Researcher: The site on this DUF2188 domain-containing protein from Legionella israelensis sets a strand, with polar backbone and aromatic side chains, beside a helix bearing both greasy and charged groups. How does a nanobody satisfy both?

The target: MKGKCYSKINDLKKEKRMEAYHVFPHETKGWEVRKTNAREASGYFKTKQAAIDSARALSQAEGIELFIHDRKNKIDEKR

The starting nanobody: QVQLVETGGGLVQAGGSLRLSCAASGRTSSIKTYAWFRQAPGTEREFVALIWRAGAALYADSVKGRFVISRDNDKNMAYLQMNSLKSEDTAIYYCGANKPGIIFGDQSESDVDYWGQGTQVTVSS

The predicted pose of the binder on its target:
Amino acid sequence: MKGKCYSKINDLKKEKRMEAYHVFPHETKGWEVRKTNAREASGYFKTKQAAIDSARALSQAEGIELFIHDRKNKIDEKR
Amino acid sequence: QVQLVETGGGLVQAGGSLRLSCAASGRTSSIKTYAWFRQAPGTEREFVALIWRAGAALYADSVKGRFVISRDNDKNMAYLQMNSLKSEDTAIYYCGANKPGIIFGDQSESDVDYWGQGTQVTVSS
């Protein structure tokens, strides 16, 4: 019952790496939107919502997944 | 090191259509996104639309479904097709562009790297 292994969708994509858009917090630029393994960010945004809105537009246009990474704690940069 | 020139503005009747063009010159390979902003008299310059190199686009709520942004990367052009125009669309329209790695802000004019001179769109009733 528990540990149900996967759906039919997972089977169809088992051998394929999925590209995705990611939203990351950035220490100095606010929020970063980046595609998997991309050399350059798709953009930097002052607010999380602006980054999410942009990442959603990008992910929908390309038909790929979107993952939003949050920041739960901050580290003092003046260290 | 990027210059932007808007064309295509003019006078159009409400309900009509107009297509704006933005020609980029200089170091255009560095352009990641094009954007359109507009400014009516007595208001702040407001975001209209932006488009990434591969064609993904984002629109202000006030223009969704009526305006379409596009770009031609080979010609270094961006376009704004404006349909179902209303009198409240009357404004100076500015083309903007951003380089990779630059903070865009929240579609704020203060974060745009390059601006054109603007083109007037006037919608009459």

Modeller: Initially, its CDR2 loop lies against the helix, while CDR3 meets the strand and the residues just beyond. All structures and outcomes here are computed predictions, not measurements. Numbering is sequential along each chain, with no antibody scheme. Each round mutates the template, the best nanobody so far.

Researcher: Binder Trp52 hydrogen-bonds to the target's Ser42 backbone and packs against its Ser54 and Leu58. Is Trp52Leu a predicted upgrade or downgrade?

Modeller: A downgrade, with no reliable pose. Leucine probably cannot span strand and helix as the broad indole does.

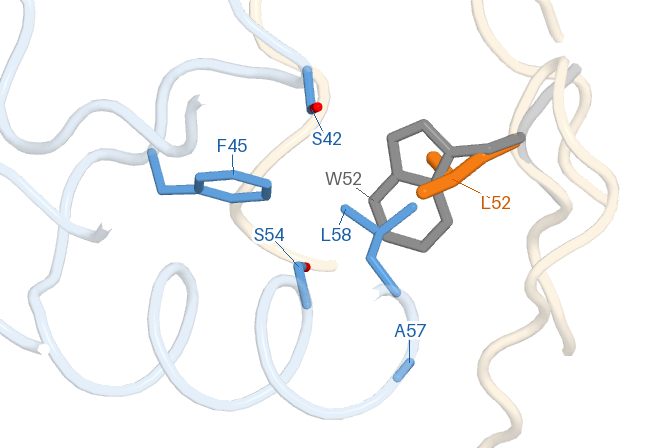
Trp52Leu overlaid on the earlier pose near target Ser42, Ser54 and Leu58, with the old side chain gray, the new orange and target residues blue. Throughout, dashed lines are the polar contacts of just the one model drawn; the text follows the consensus of the predictions, so the two can differ.

Researcher: Binder Phe104 grazes target Ser42 through Phe45, and binder Ser110 grazes target Lys46. Is Phe104Leu with Ser110Thr predicted to bind more strongly or weakly?

Modeller: Neither. Leu104 makes a backbone hydrogen bond with target Tyr44 and leans on Phe45, while Thr110 stays peripheral. The added contacts bring no evident benefit.

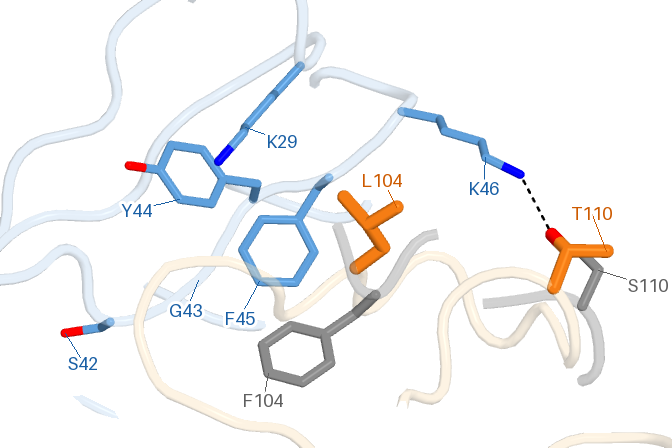
Phe104Leu and Ser110Thr with target Tyr44, Phe45 and Lys46.

Researcher: Where does Ser110Arg, at that same glancing contact with target Lys46, land relative to the template?

Modeller: On par in the prediction. Arginine finds no lasting partner, suggesting this position lies outside the working interface.

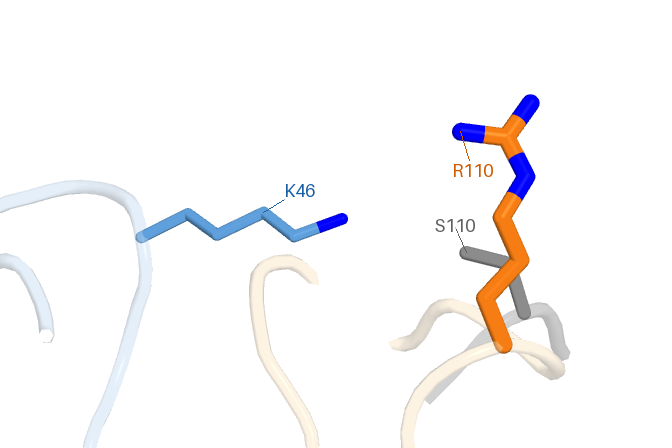
Ser110Arg with target Lys46.

Researcher: Binder Ala54 has no consistent target contact. Is Ala54Val expected to keep, gain or lose binding?

Modeller: Likely to gain a great deal, and it becomes the template. Valine reaches target Glu62 on the helix. Its extra methyl groups plausibly fill a gap against the glutamate's hydrocarbon stem.

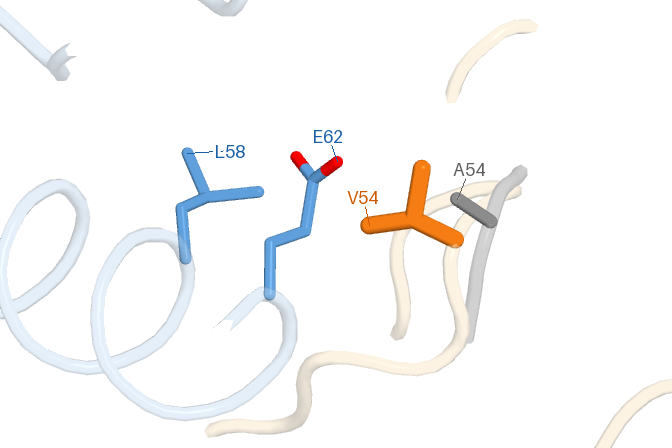
Ala54Val with target Leu58 and Glu62.

Researcher: Binder Ile102 brushes target Lys29 and Tyr44. Is Ile102Pro an upgrade or a downgrade?

Modeller: A predicted downgrade. Proline only skims target Gly43 and Tyr44. Its ring restricts the backbone and removes an amide hydrogen, which may hinder the loop's fit along the strand.

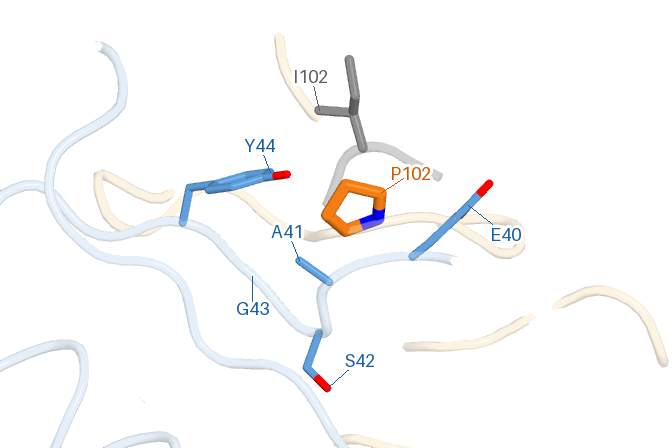
Ile102Pro near target Gly43 and Tyr44, with the old binder overlaid on the new pose.

Researcher: Binder Ile103 now rests on target Gly43. Is Ile103Gln stronger or weaker?

Modeller: Weaker, as modelled, although glutamine reaches target Tyr44, Phe45 and Lys46. Covering a polar amide without giving it a hydrogen bond may cost more than the packing returns.

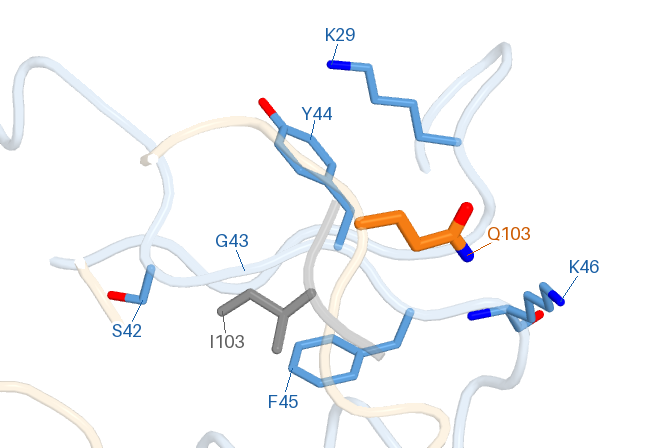
Ile103Gln with target Gly43, Tyr44, Phe45 and Lys46.

Researcher: Binder Leu58 sits against target Asp53 and Ser54, while binder Phe104 grazes target Tyr44 and Phe45. Where does Leu58Thr with Phe104Leu land?

Modeller: Below the template in predicted binding. Thr58 keeps only target Ser54, Leu104 just brushes Tyr44, and binder Pro100 leaves target Glu40. Reduced nonpolar coverage may matter, but this pair cannot apportion blame.

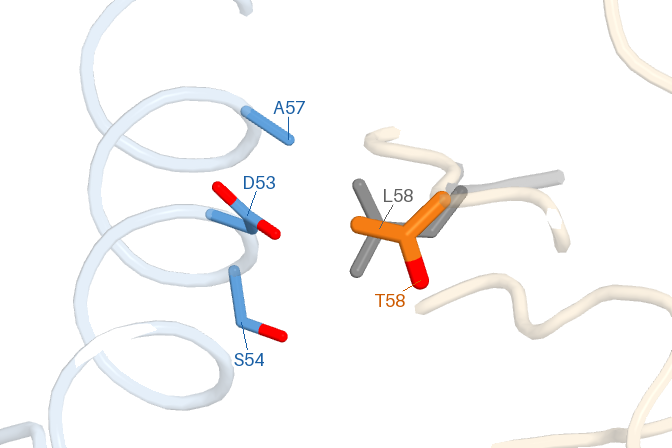
Leu58Thr with target Asp53, Ser54 and Ala57.

Researcher: From that same leucine on target Asp53 and Ser54, should Leu58Ile keep, gain or lose binding?

Modeller: It is expected to gain, and it joins Val54 in the template. Isoleucine retains only target Ser54, and binder Pro100 again leaves target Glu40, so the contacts do not explain the improvement. Perhaps a branched, fully nonpolar side chain steadies CDR2.

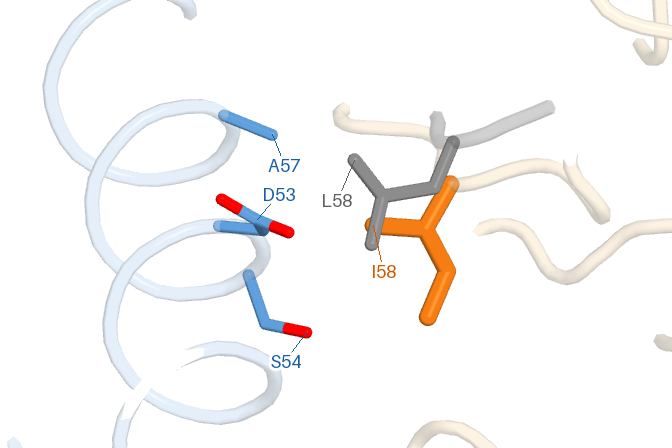
Leu58Ile with target Asp53, Ser54 and Ala57.

Researcher: Binder Trp52 keeps its original contacts and now also meets target Phe45. Is Trp52Tyr an upgrade or a downgrade?

Modeller: A large predicted downgrade. Tyrosine hydrogen-bonds to target Ser54 and still packs on the helix, and binder Gly101 gains a backbone hydrogen bond to target Glu40. But the links to target Ser42 and Phe45 vanish, again suggesting that the indole's reach to the strand matters.

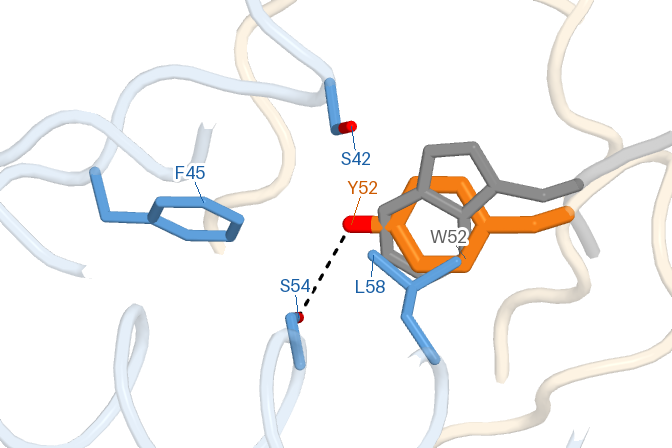
Trp52Tyr with target Ser42, Phe45, Ser54 and Leu58.

Researcher: Binder Ala56 nestles against target Ala57 and Leu58. Is Ala56Ile stronger or weaker?

Modeller: Predicted to be much weaker, with no dependable placement on the target. The methyl group probably fills the available space, leaving isoleucine to crowd the helix.

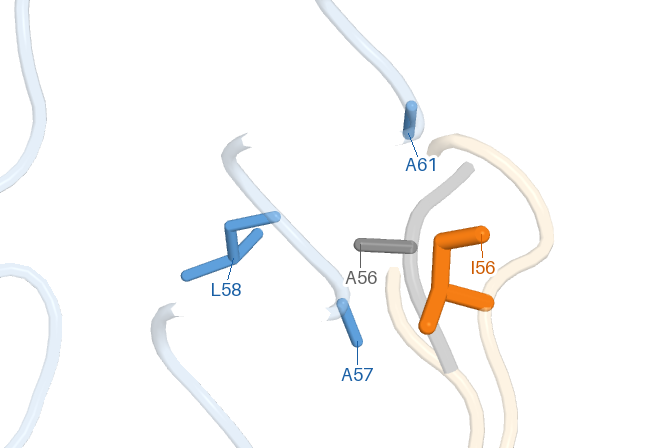
Ala56Ile with target Ala57, Leu58 and Ala61.

Researcher: Binder Val54 leans on target Glu62. Where does Val54Gly land?

Modeller: Far below the template, by prediction. That contact disappears, binder Trp52 loses target Phe45, and binder Ala56 loses target Ala57. Together with the alanine result, this suggests valine's bulk helps seat the whole loop.

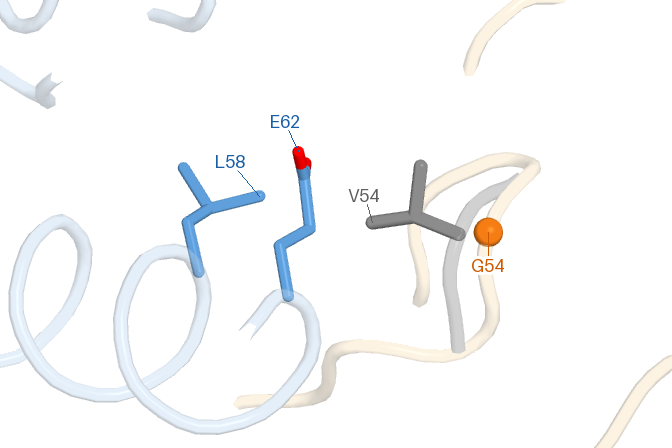
Val54Gly with target Leu58 and Glu62.

Researcher: Binder Phe104 now packs against target Phe45. Is Phe104Leu alone expected to keep, gain or lose binding?

Modeller: Likely to keep it. Leucine preserves that packing and adds a backbone hydrogen bond with target Tyr44, while binder Pro100 regains target Glu40. An aromatic ring seems optional here, which points toward threonine as the liability in the earlier pair.

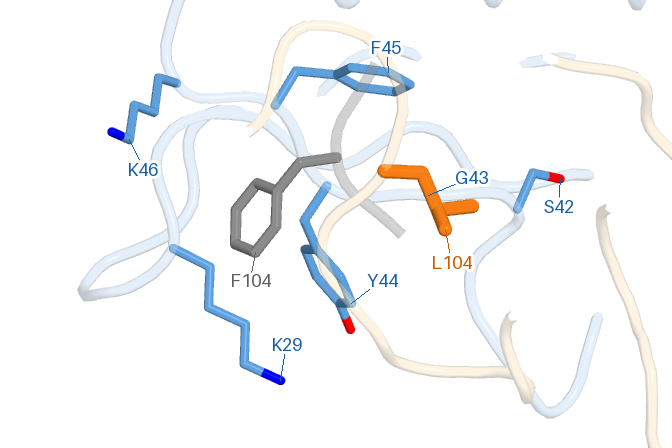
Phe104Leu with target Tyr44 and Phe45.

Researcher: Binder Ala57 only just meets the target's own Ala57. Is Ala57Pro an upgrade or a downgrade?

Modeller: A severe predicted downgrade, with no convincing pose. So faint a contact hardly explains it. Proline may instead distort the backbone that positions its CDR2 neighbours.

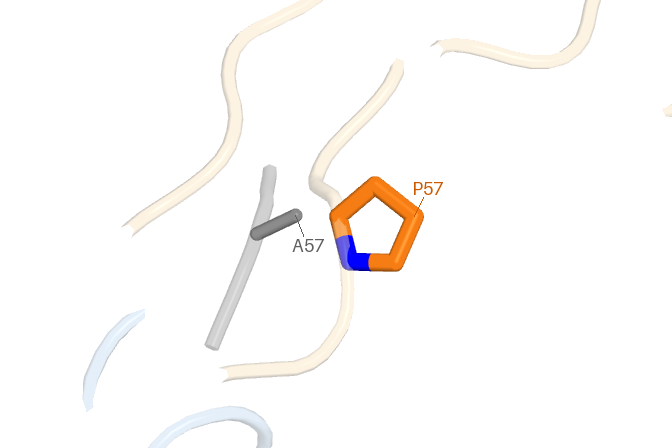
Ala57Pro, with no target residue near enough to be drawn.

Researcher: Binder Trp52 bridges target Ser42 and Phe45 to the helix, and binder Ile58 touches target Ser54. Is Trp52Phe with Ile58Leu stronger or weaker?

Modeller: Weaker in the model. Phe52 holds only target Ser54 and Leu58, while binder Leu58 recovers target Asp53. Both mutations may contribute, since phenylalanine lacks the indole's hydrogen-bond donor and leucine has already fared worse than isoleucine.

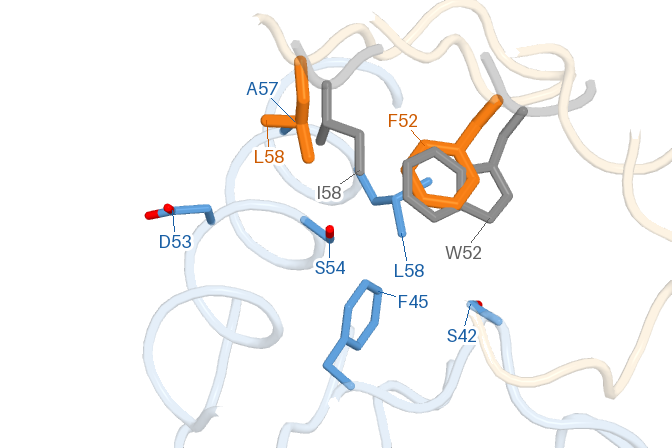
Trp52Phe and Ile58Leu with target Ser42, Phe45, Asp53, Ser54 and Leu58.

Researcher: In this template, binder Asp106 merely brushes target Lys46. Where does Asp106Phe land?

Modeller: On par, as computed. The ring settles against target Phe45 and Ala50, and binder Gly101 hydrogen-bonds through its backbone to target Glu40. The acid appears dispensable, yet the new packing brings no clear advantage.

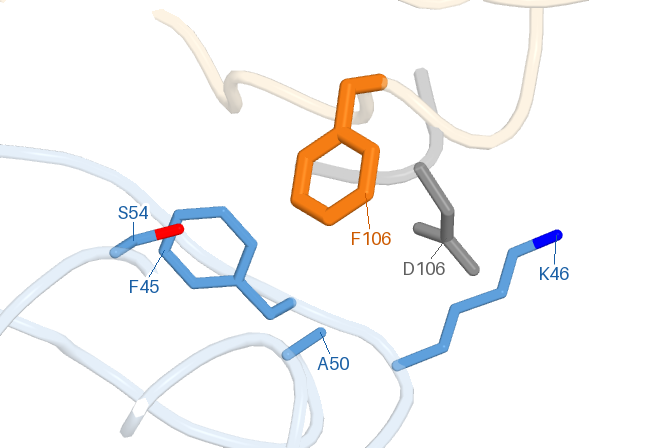
Asp106Phe with target Phe45, Lys46 and Ala50.

Researcher: Binder Ile58 lies against target Ser54. Is Ile58Lys expected to keep, gain or lose binding?

Modeller: Likely to lose. Lysine hydrogen-bonds to that serine, but a flexible, charged chain seems a poor substitute for compact nonpolar packing.

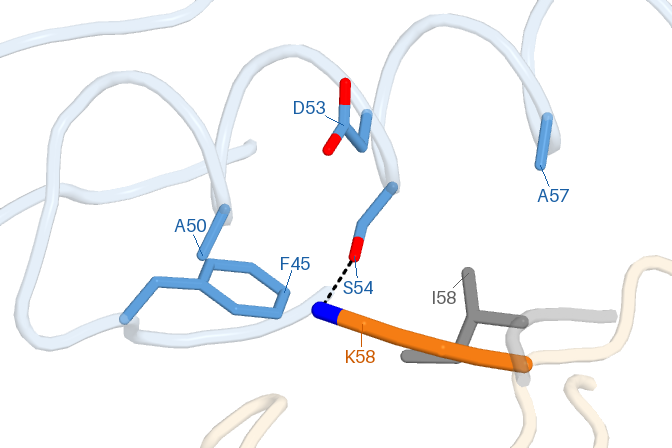
Ile58Lys with target Asp53, Ser54 and Ala57.

Researcher: Binder Phe104 still rests on target Phe45. Is Phe104Tyr an upgrade or a downgrade?

Modeller: Neither; a sideways move in the prediction. Tyrosine gives up that packing and forms a backbone hydrogen bond with target Tyr44. This position apparently accepts several bulky side chains.

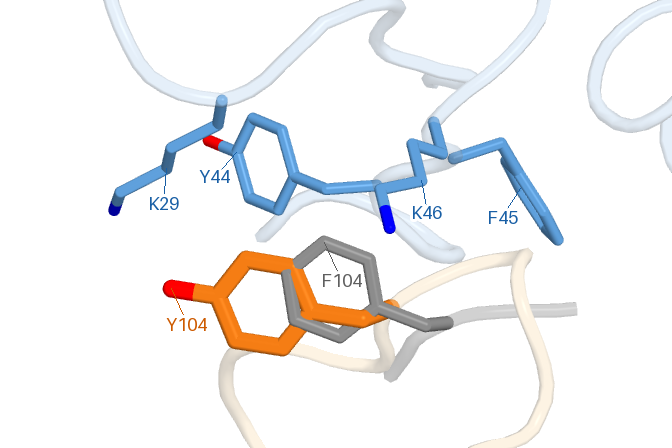
Phe104Tyr with target Tyr44 and Phe45.

Researcher: Binder Gly105 skims target Tyr44 and Phe45, and binder Asp106 skims target Lys46. Is Gly105Phe with Asp106Asn stronger or weaker?

Modeller: Predicted to be stronger, so both enter the template. Phe105 covers target Gly43 and Phe45 and pairs backbones with Tyr44. Asn106 packs against target Lys46 and hydrogen-bonds to its backbone, and binder Gly101 bonds to target Glu40. The ring plausibly fills the space beside the target's glycine while the amide secures the strand's end, though neither mutation is isolated.

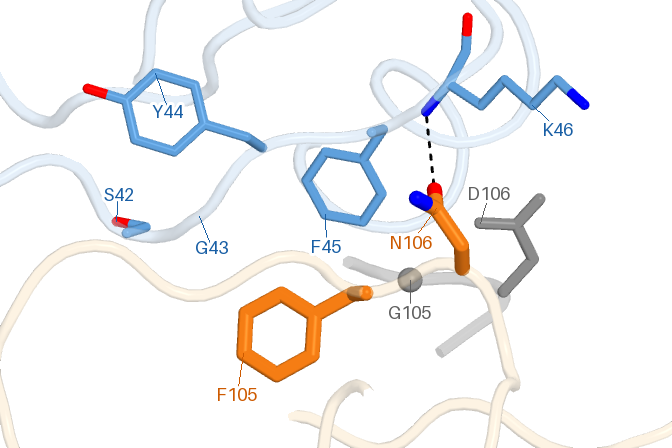
Gly105Phe and Asp106Asn with target Gly43, Tyr44, Phe45 and Lys46.

Researcher: Which design is best overall?

Modeller: This one, carrying Ala54Val, Leu58Ile, Gly105Phe and Asp106Asn. Its interface is confidently modelled, and its predicted binding is far better than at the start.

Its sequence: QVQLVETGGGLVQAGGSLRLSCAASGRTSSIKTYAWFRQAPGTEREFVALIWRVGAAIYADSVKGRFVISRDNDKNMAYLQMNSLKSEDTAIYYCGANKPGIIFFNQSESDVDYWGQGTQVTVSS

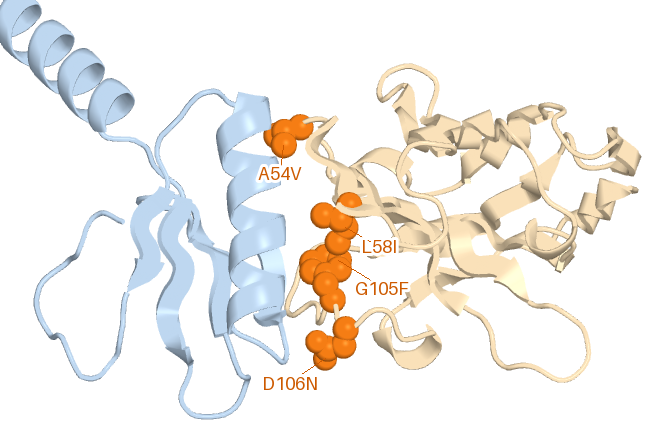
The final complex, with the target pale blue, the binder pale orange and side chains that differ from the start as orange spheres.

Researcher: So what does this target want from a binder?

Modeller: On the helix, the predictions favor closely fitted nonpolar side chains: binder Val54 against target Glu62, a small Ala56 against target Ala57 and Leu58, and Ile58 against target Ser54. They favor tryptophan at binder position 52, bridging the helix and target Phe45, although its hydrogen bond to Ser42 is absent from the final model.

Along the strand, they favor hydrophobic CDR3 residues with backbones free to pair. Binder Ile103 and Phe105 both hydrogen-bond with target Tyr44, binder Ile102 and Phe104 cover target Lys29 and Tyr44, and binder Asn106 holds target Lys46. Binder Lys32, never varied, adds a salt bridge to target Glu40.

Binder positions 104 and 110 look tolerant. The predictions disfavor smaller residues at binder 52 or 54, bulk at 56, proline at 57 or 102, and polar replacements at 58 or 103, even when these add a contact.